Side-chain swaps in a nanobody against a 3-keto-disaccharide hydrolase domain-containing protein

The target, a Planctomycetota 3-keto-disaccharide hydrolase domain-containing protein: MLSTGLVGWQQVDGQEGTWHFKDGVLCTEGENGGWLATHRQYENFVLALEFRVPPGGNSGVFIRAPLQGDPAYTGMEIQILDDRAEQWSGLQAFQYMGSIYGVQAPSERVSKKAGEWQEMVIVARGSEVQVILNGRKIIDTVLTRYLHKLDEHPGLLRPRGHIGLQNHGSRVEFRHIRLRELPDALS

The starting nanobody, numbered sequentially along its chain: QVQLQESGGGLVQPGGSLRLSCAASGRTFTIYYDSWFRQAPGKEREFVAVALSSTGATFYADSVQGRFTVSRDDAKNTVYLQMNSLKPEDTAVYYCAIFVEISYDNWRFYWGQGTQVTVSS

All structures and binding outcomes here are computer predictions, not measurements.

What does F109Y do in the binder's CDR3, where F109 rests against the target's D151 and P154? The variant scores level with the start, which remains the running best. Tyrosine keeps the same neighbours, and its hydroxyl appears to add nothing.

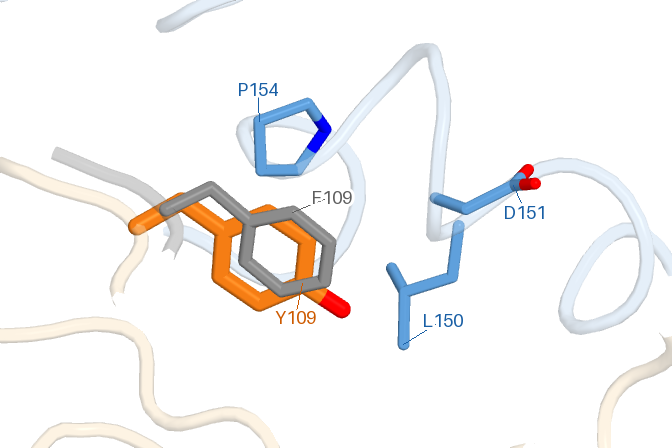
F109Y beside the target's L150, D151 and P154, with the old side chain gray, the new one orange and target residues blue. The close-ups each come from a single predicted structure, whose polar contacts are dashed; the text follows the consensus of the predictions, so the two can differ.

How does S54E fare in CDR2, where the binder's S54 has no steady contact with the target? It is expected to enhance affinity and joins the running best. The longer, negatively charged side chain forms a salt bridge with the target's R160, probably putting an idle position to work.

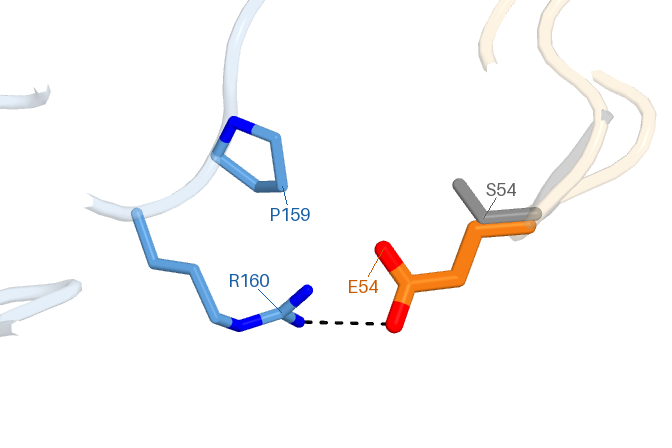
S54E with the target's P159 and R160.

What comes of N106M in CDR3, where asparagine touches and hydrogen-bonds to the target's Q68? It scores below the running best and is dropped. Methionine still touches Q68 but lacks an amide to make the bond, a likely reason for the decline. Binder F37 also loses contact with target L150.

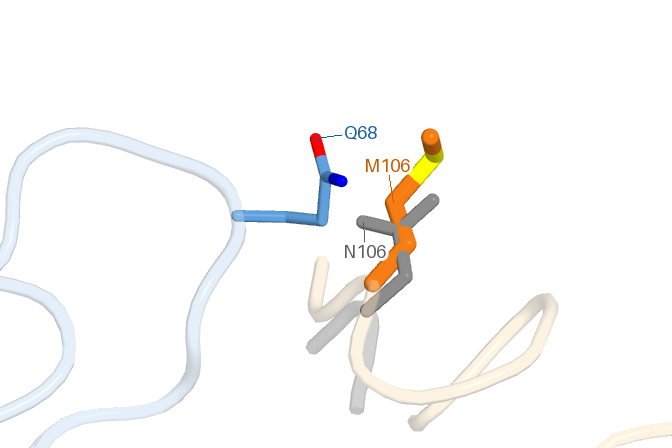
N106M with the target's Q68.

What about Y32F in CDR1? The binder's Y32 lies against the target's L157, R158 and P159 and hydrogen-bonds to the L157 backbone. Predicted binding is essentially unchanged, so the running best stands. Phenylalanine gives up the bond but keeps the packing, suggesting that the ring matters more than its hydroxyl.

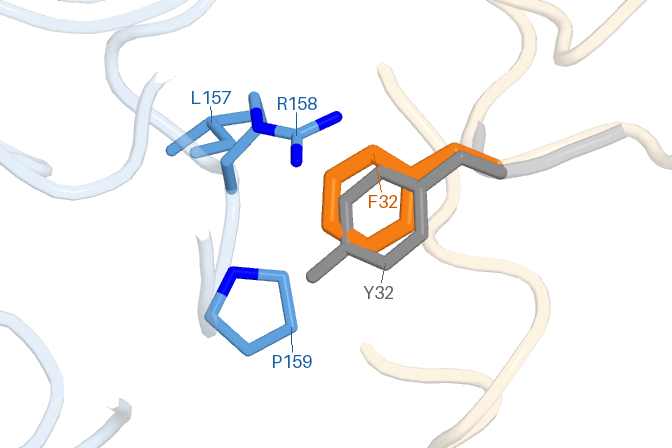
Y32F with the target's L157, R158 and P159.

How does F59L compare in CDR2, where F59 covers T144 and L147 on a target helix? It scores about even with the running best and is not kept. Leucine reaches the same residues, so a smaller hydrophobic side chain seems sufficient.

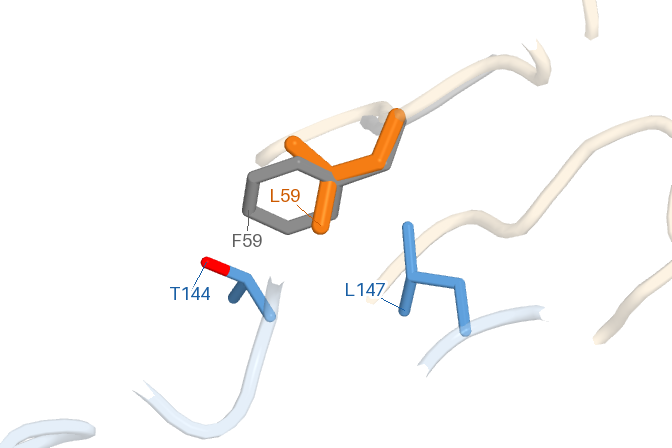
F59L with the target's T144 and L147.

What happens with F109H, given that in the running best this CDR3 phenylalanine leans on the target's P154? The swap is expected to reduce affinity sharply and is discarded. The model cannot place the variant reliably, so its contacts are unknown. Perhaps a smaller, more polar ring covers proline poorly and offers nothing in return.

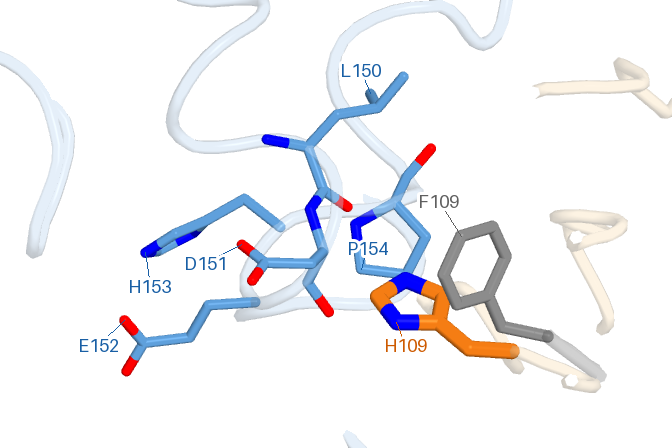
F109H laid onto the earlier design's pose, with the target's L150 through P154.

What is the effect of L52W in CDR2, where leucine meets the target's L157? It scores far below the running best and is set aside. No dependable binding arrangement emerges, possibly because tryptophan is too bulky for the space beside L157.

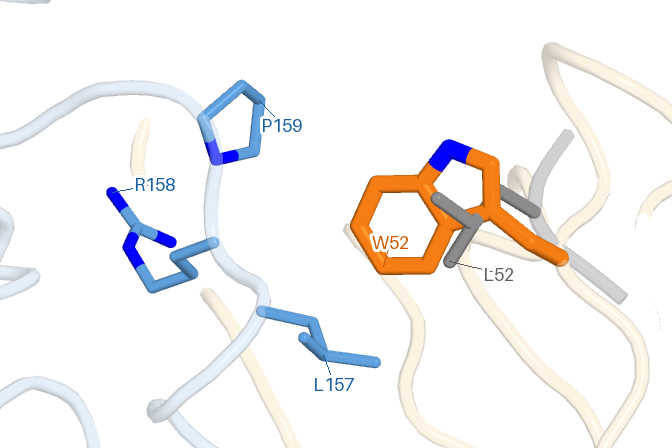
L52W with the target's L157, R158 and P159.

Where does D105Y lead? In CDR3, D105 touches the target's P66 and L67 and hydrogen-bonds to H162 and the L67 backbone, while its own backbone bonds to that of Q68. Predicted affinity falls steeply, and D105 stays. The variant's placement is uncertain, but a large aromatic ring probably cannot reproduce the bonds of a compact carboxylate.

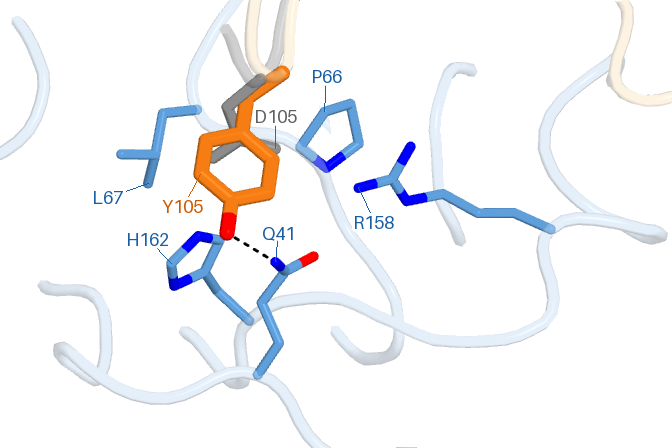
D105Y with the target's Q41, P66, L67, R158 and H162.

How do Y33R, F99K and N106S fare together? Y33 in CDR1 touches the target's L150, P154 and L157 and hydrogen-bonds to the P154 backbone. In CDR3, F99 meets target P154, G155 and R158, and N106 bonds to Q68. The combination scores far below the running best and is dropped. The model finds no convincing complex. Trading rings for positive charges near the target's R158 may be costly, but no swap can be singled out.

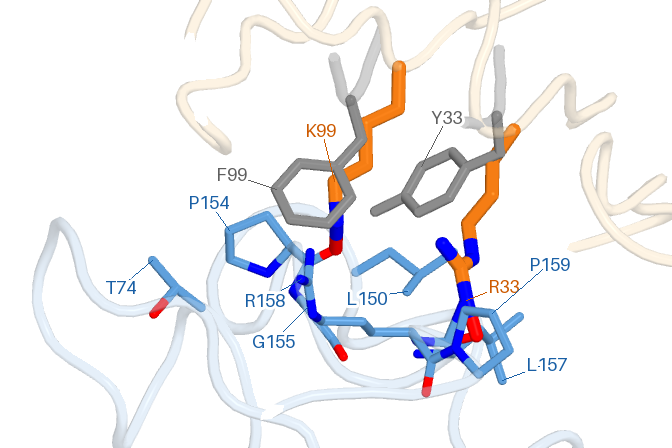
Y33R and F99K with target residues including L150, P154, L157 and R158.

What does Y33G do, removing the side chain that spans the target's L150, P154 and L157? It is expected to reduce affinity, so Y33 stays. Glycine only grazes L157, and neighbouring binder Y32 loses its hold on L157 and R158. Binder F47 and F99 gain contacts, while E54 nears the target's like-charged E43. The Y33 ring probably both covers this hydrophobic patch and steadies its own loop.

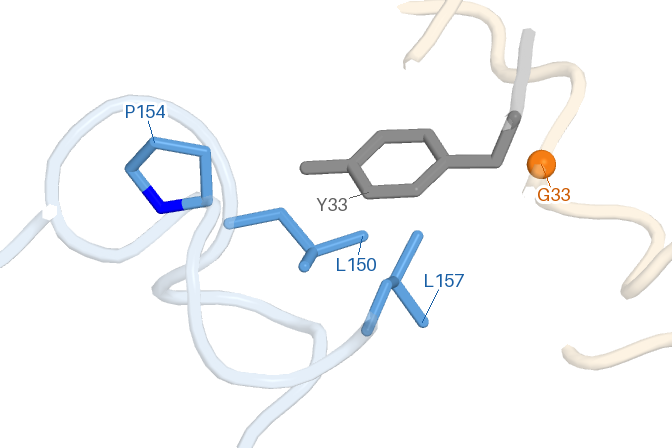
Y33G with the target's L150, P154 and L157.

What follows from N106Q, which lengthens the CDR3 amide bonded to the target's Q68? The variant scores below the running best and is not kept. Glutamine touches Q68 without the hydrogen bond, and binder Y33 loses its packing against P154. Taken with methionine, this suggests that the bond needs an amide at asparagine's reach.

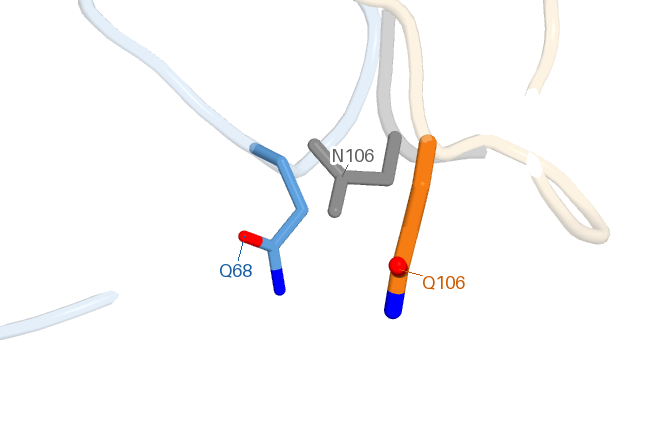
N106Q with the target's Q68.

What do F99M, W107Y and F109E do together in CDR3? F99 touches the target's P154, G155 and R158, W107 touches P66 and R158, and F109 touches P154. A large loss of affinity is predicted, and none is carried forward. The resulting structure is too uncertain to read. Reduced aromatic surface could contribute, as could a negative charge near the target's D151, but this round cannot separate them.

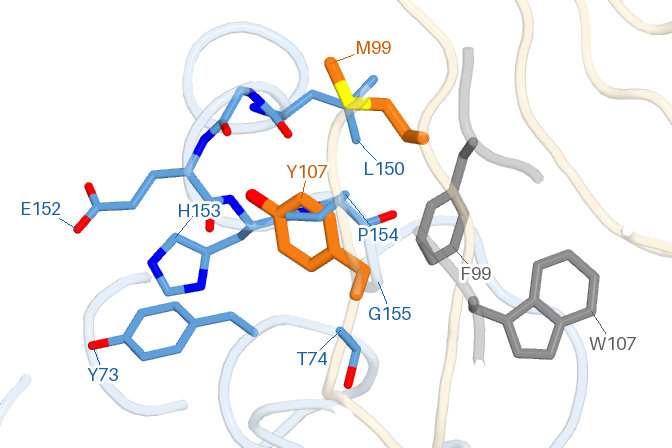
F99M and W107Y laid onto the earlier design's pose, with target residues including Y73, T74, D151 and P154.

How does Y32V compare, replacing the CDR1 ring that lies along the target's L157, R158 and P159? It scores below the running best and is dropped. Valine merely brushes P159, and other contacts shift, including loss of the bond from binder N106 to target Q68. Since phenylalanine is tolerated, the missing ring is the likely cause.

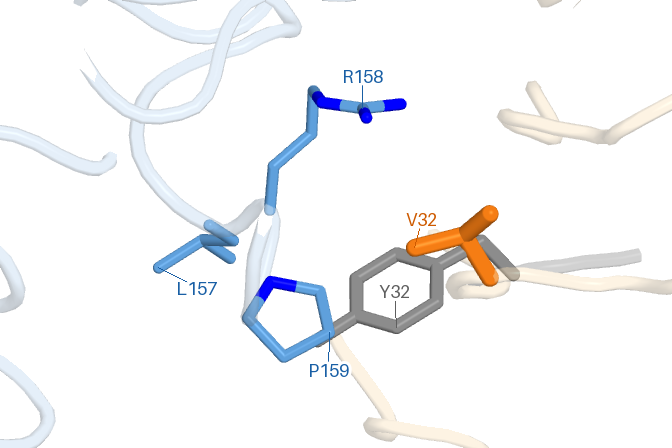
Y32V with the target's L157, R158 and P159.

What comes of combining Y32F, I102T and F109R? Y32 lines the target's L157 to P159 and bonds to the L157 backbone, I102 in CDR3 has no steady contact, and F109 rests on P154. Together they are expected to enhance affinity, and all enter the running best. Binder R109 still touches P154, forms a salt bridge with D151 and hydrogen-bonds to the L150 and D151 backbone. F32 keeps R158 and P159, and T102 remains out of contact. Elsewhere, binder D105 gains a bond to target Q41, while Y33, F99 and D105 lose some packing. Arginine's fit to the acidic helix end is a plausible explanation, though F109R is never tested alone.

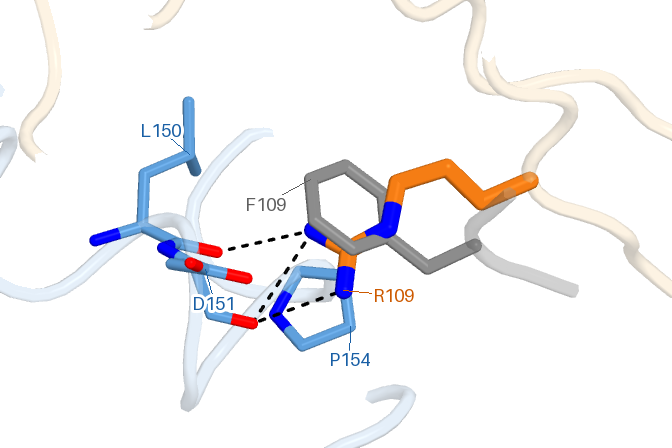
F109R with the target's L150, D151 and P154.

What does F99Y do in CDR3, where F99 now lies against the target's P154 and R158? It scores above the running best and is kept. Tyrosine preserves that packing and hydrogen-bonds to the target's T74 backbone, while binder E101 gains a salt bridge with R158. This hydroxyl probably helps because it has a partner within reach.

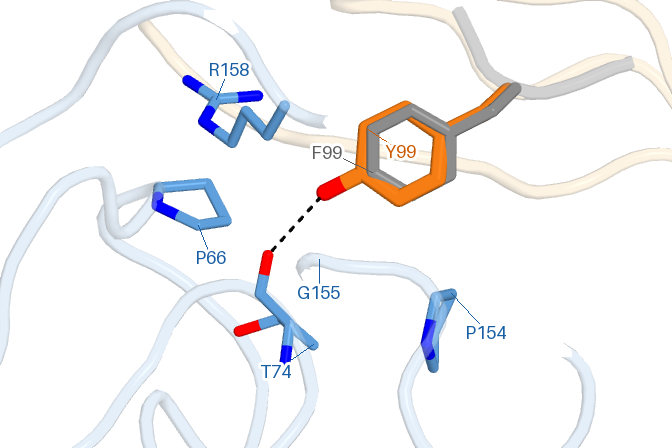
F99Y with the target's P66, T74, P154, G155 and R158.

The overall best carries Y32F, S54E, F99Y, I102T and F109R, and scores far above the start, with a confidently predicted interface.

Its sequence is: QVQLQESGGGLVQPGGSLRLSCAASGRTFTIFYDSWFRQAPGKEREFVAVALSETGATFYADSVQGRFTVSRDDAKNTVYLQMNSLKPEDTAVYYCAIYVETSYDNWRRYWGQGTQVTVSS

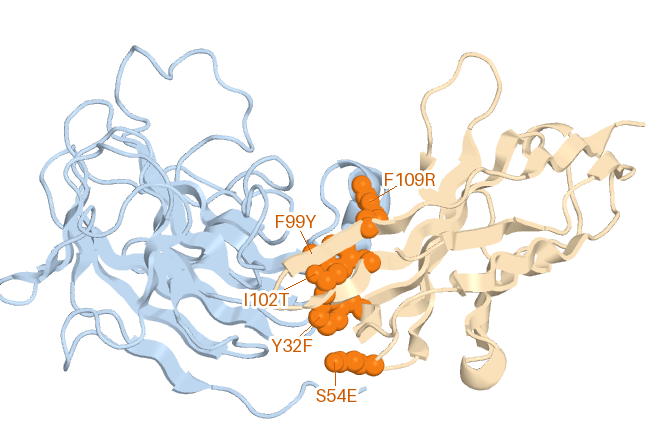
The whole final complex, with the target pale blue, the binder pale orange and side chains that differ from the start as orange spheres.

Against this target, the predictions favor hydrophobic cover over the stretch from L147 to P159. On the binder, that means an aromatic ring at 32, tyrosine at 33, leucine at 52, and phenylalanine or leucine at 59. Tyrosine at 99 adds a backbone hydrogen bond to that cover. W107 also lies against the target's P66, T74 and P154, though it is never changed alone.

Around this patch, the predictions favor matched polar partners: binder E54 for target R160, D105 for Q41 and H162, and N106 for Q68. Arginine at 109 suits the target's D151, with support only from a combined swap. They disfavor stripping the rings from 32 or 33, placing bulky aromatics at 52 or 105, lengthening the side chain at 106, and putting histidine at 109.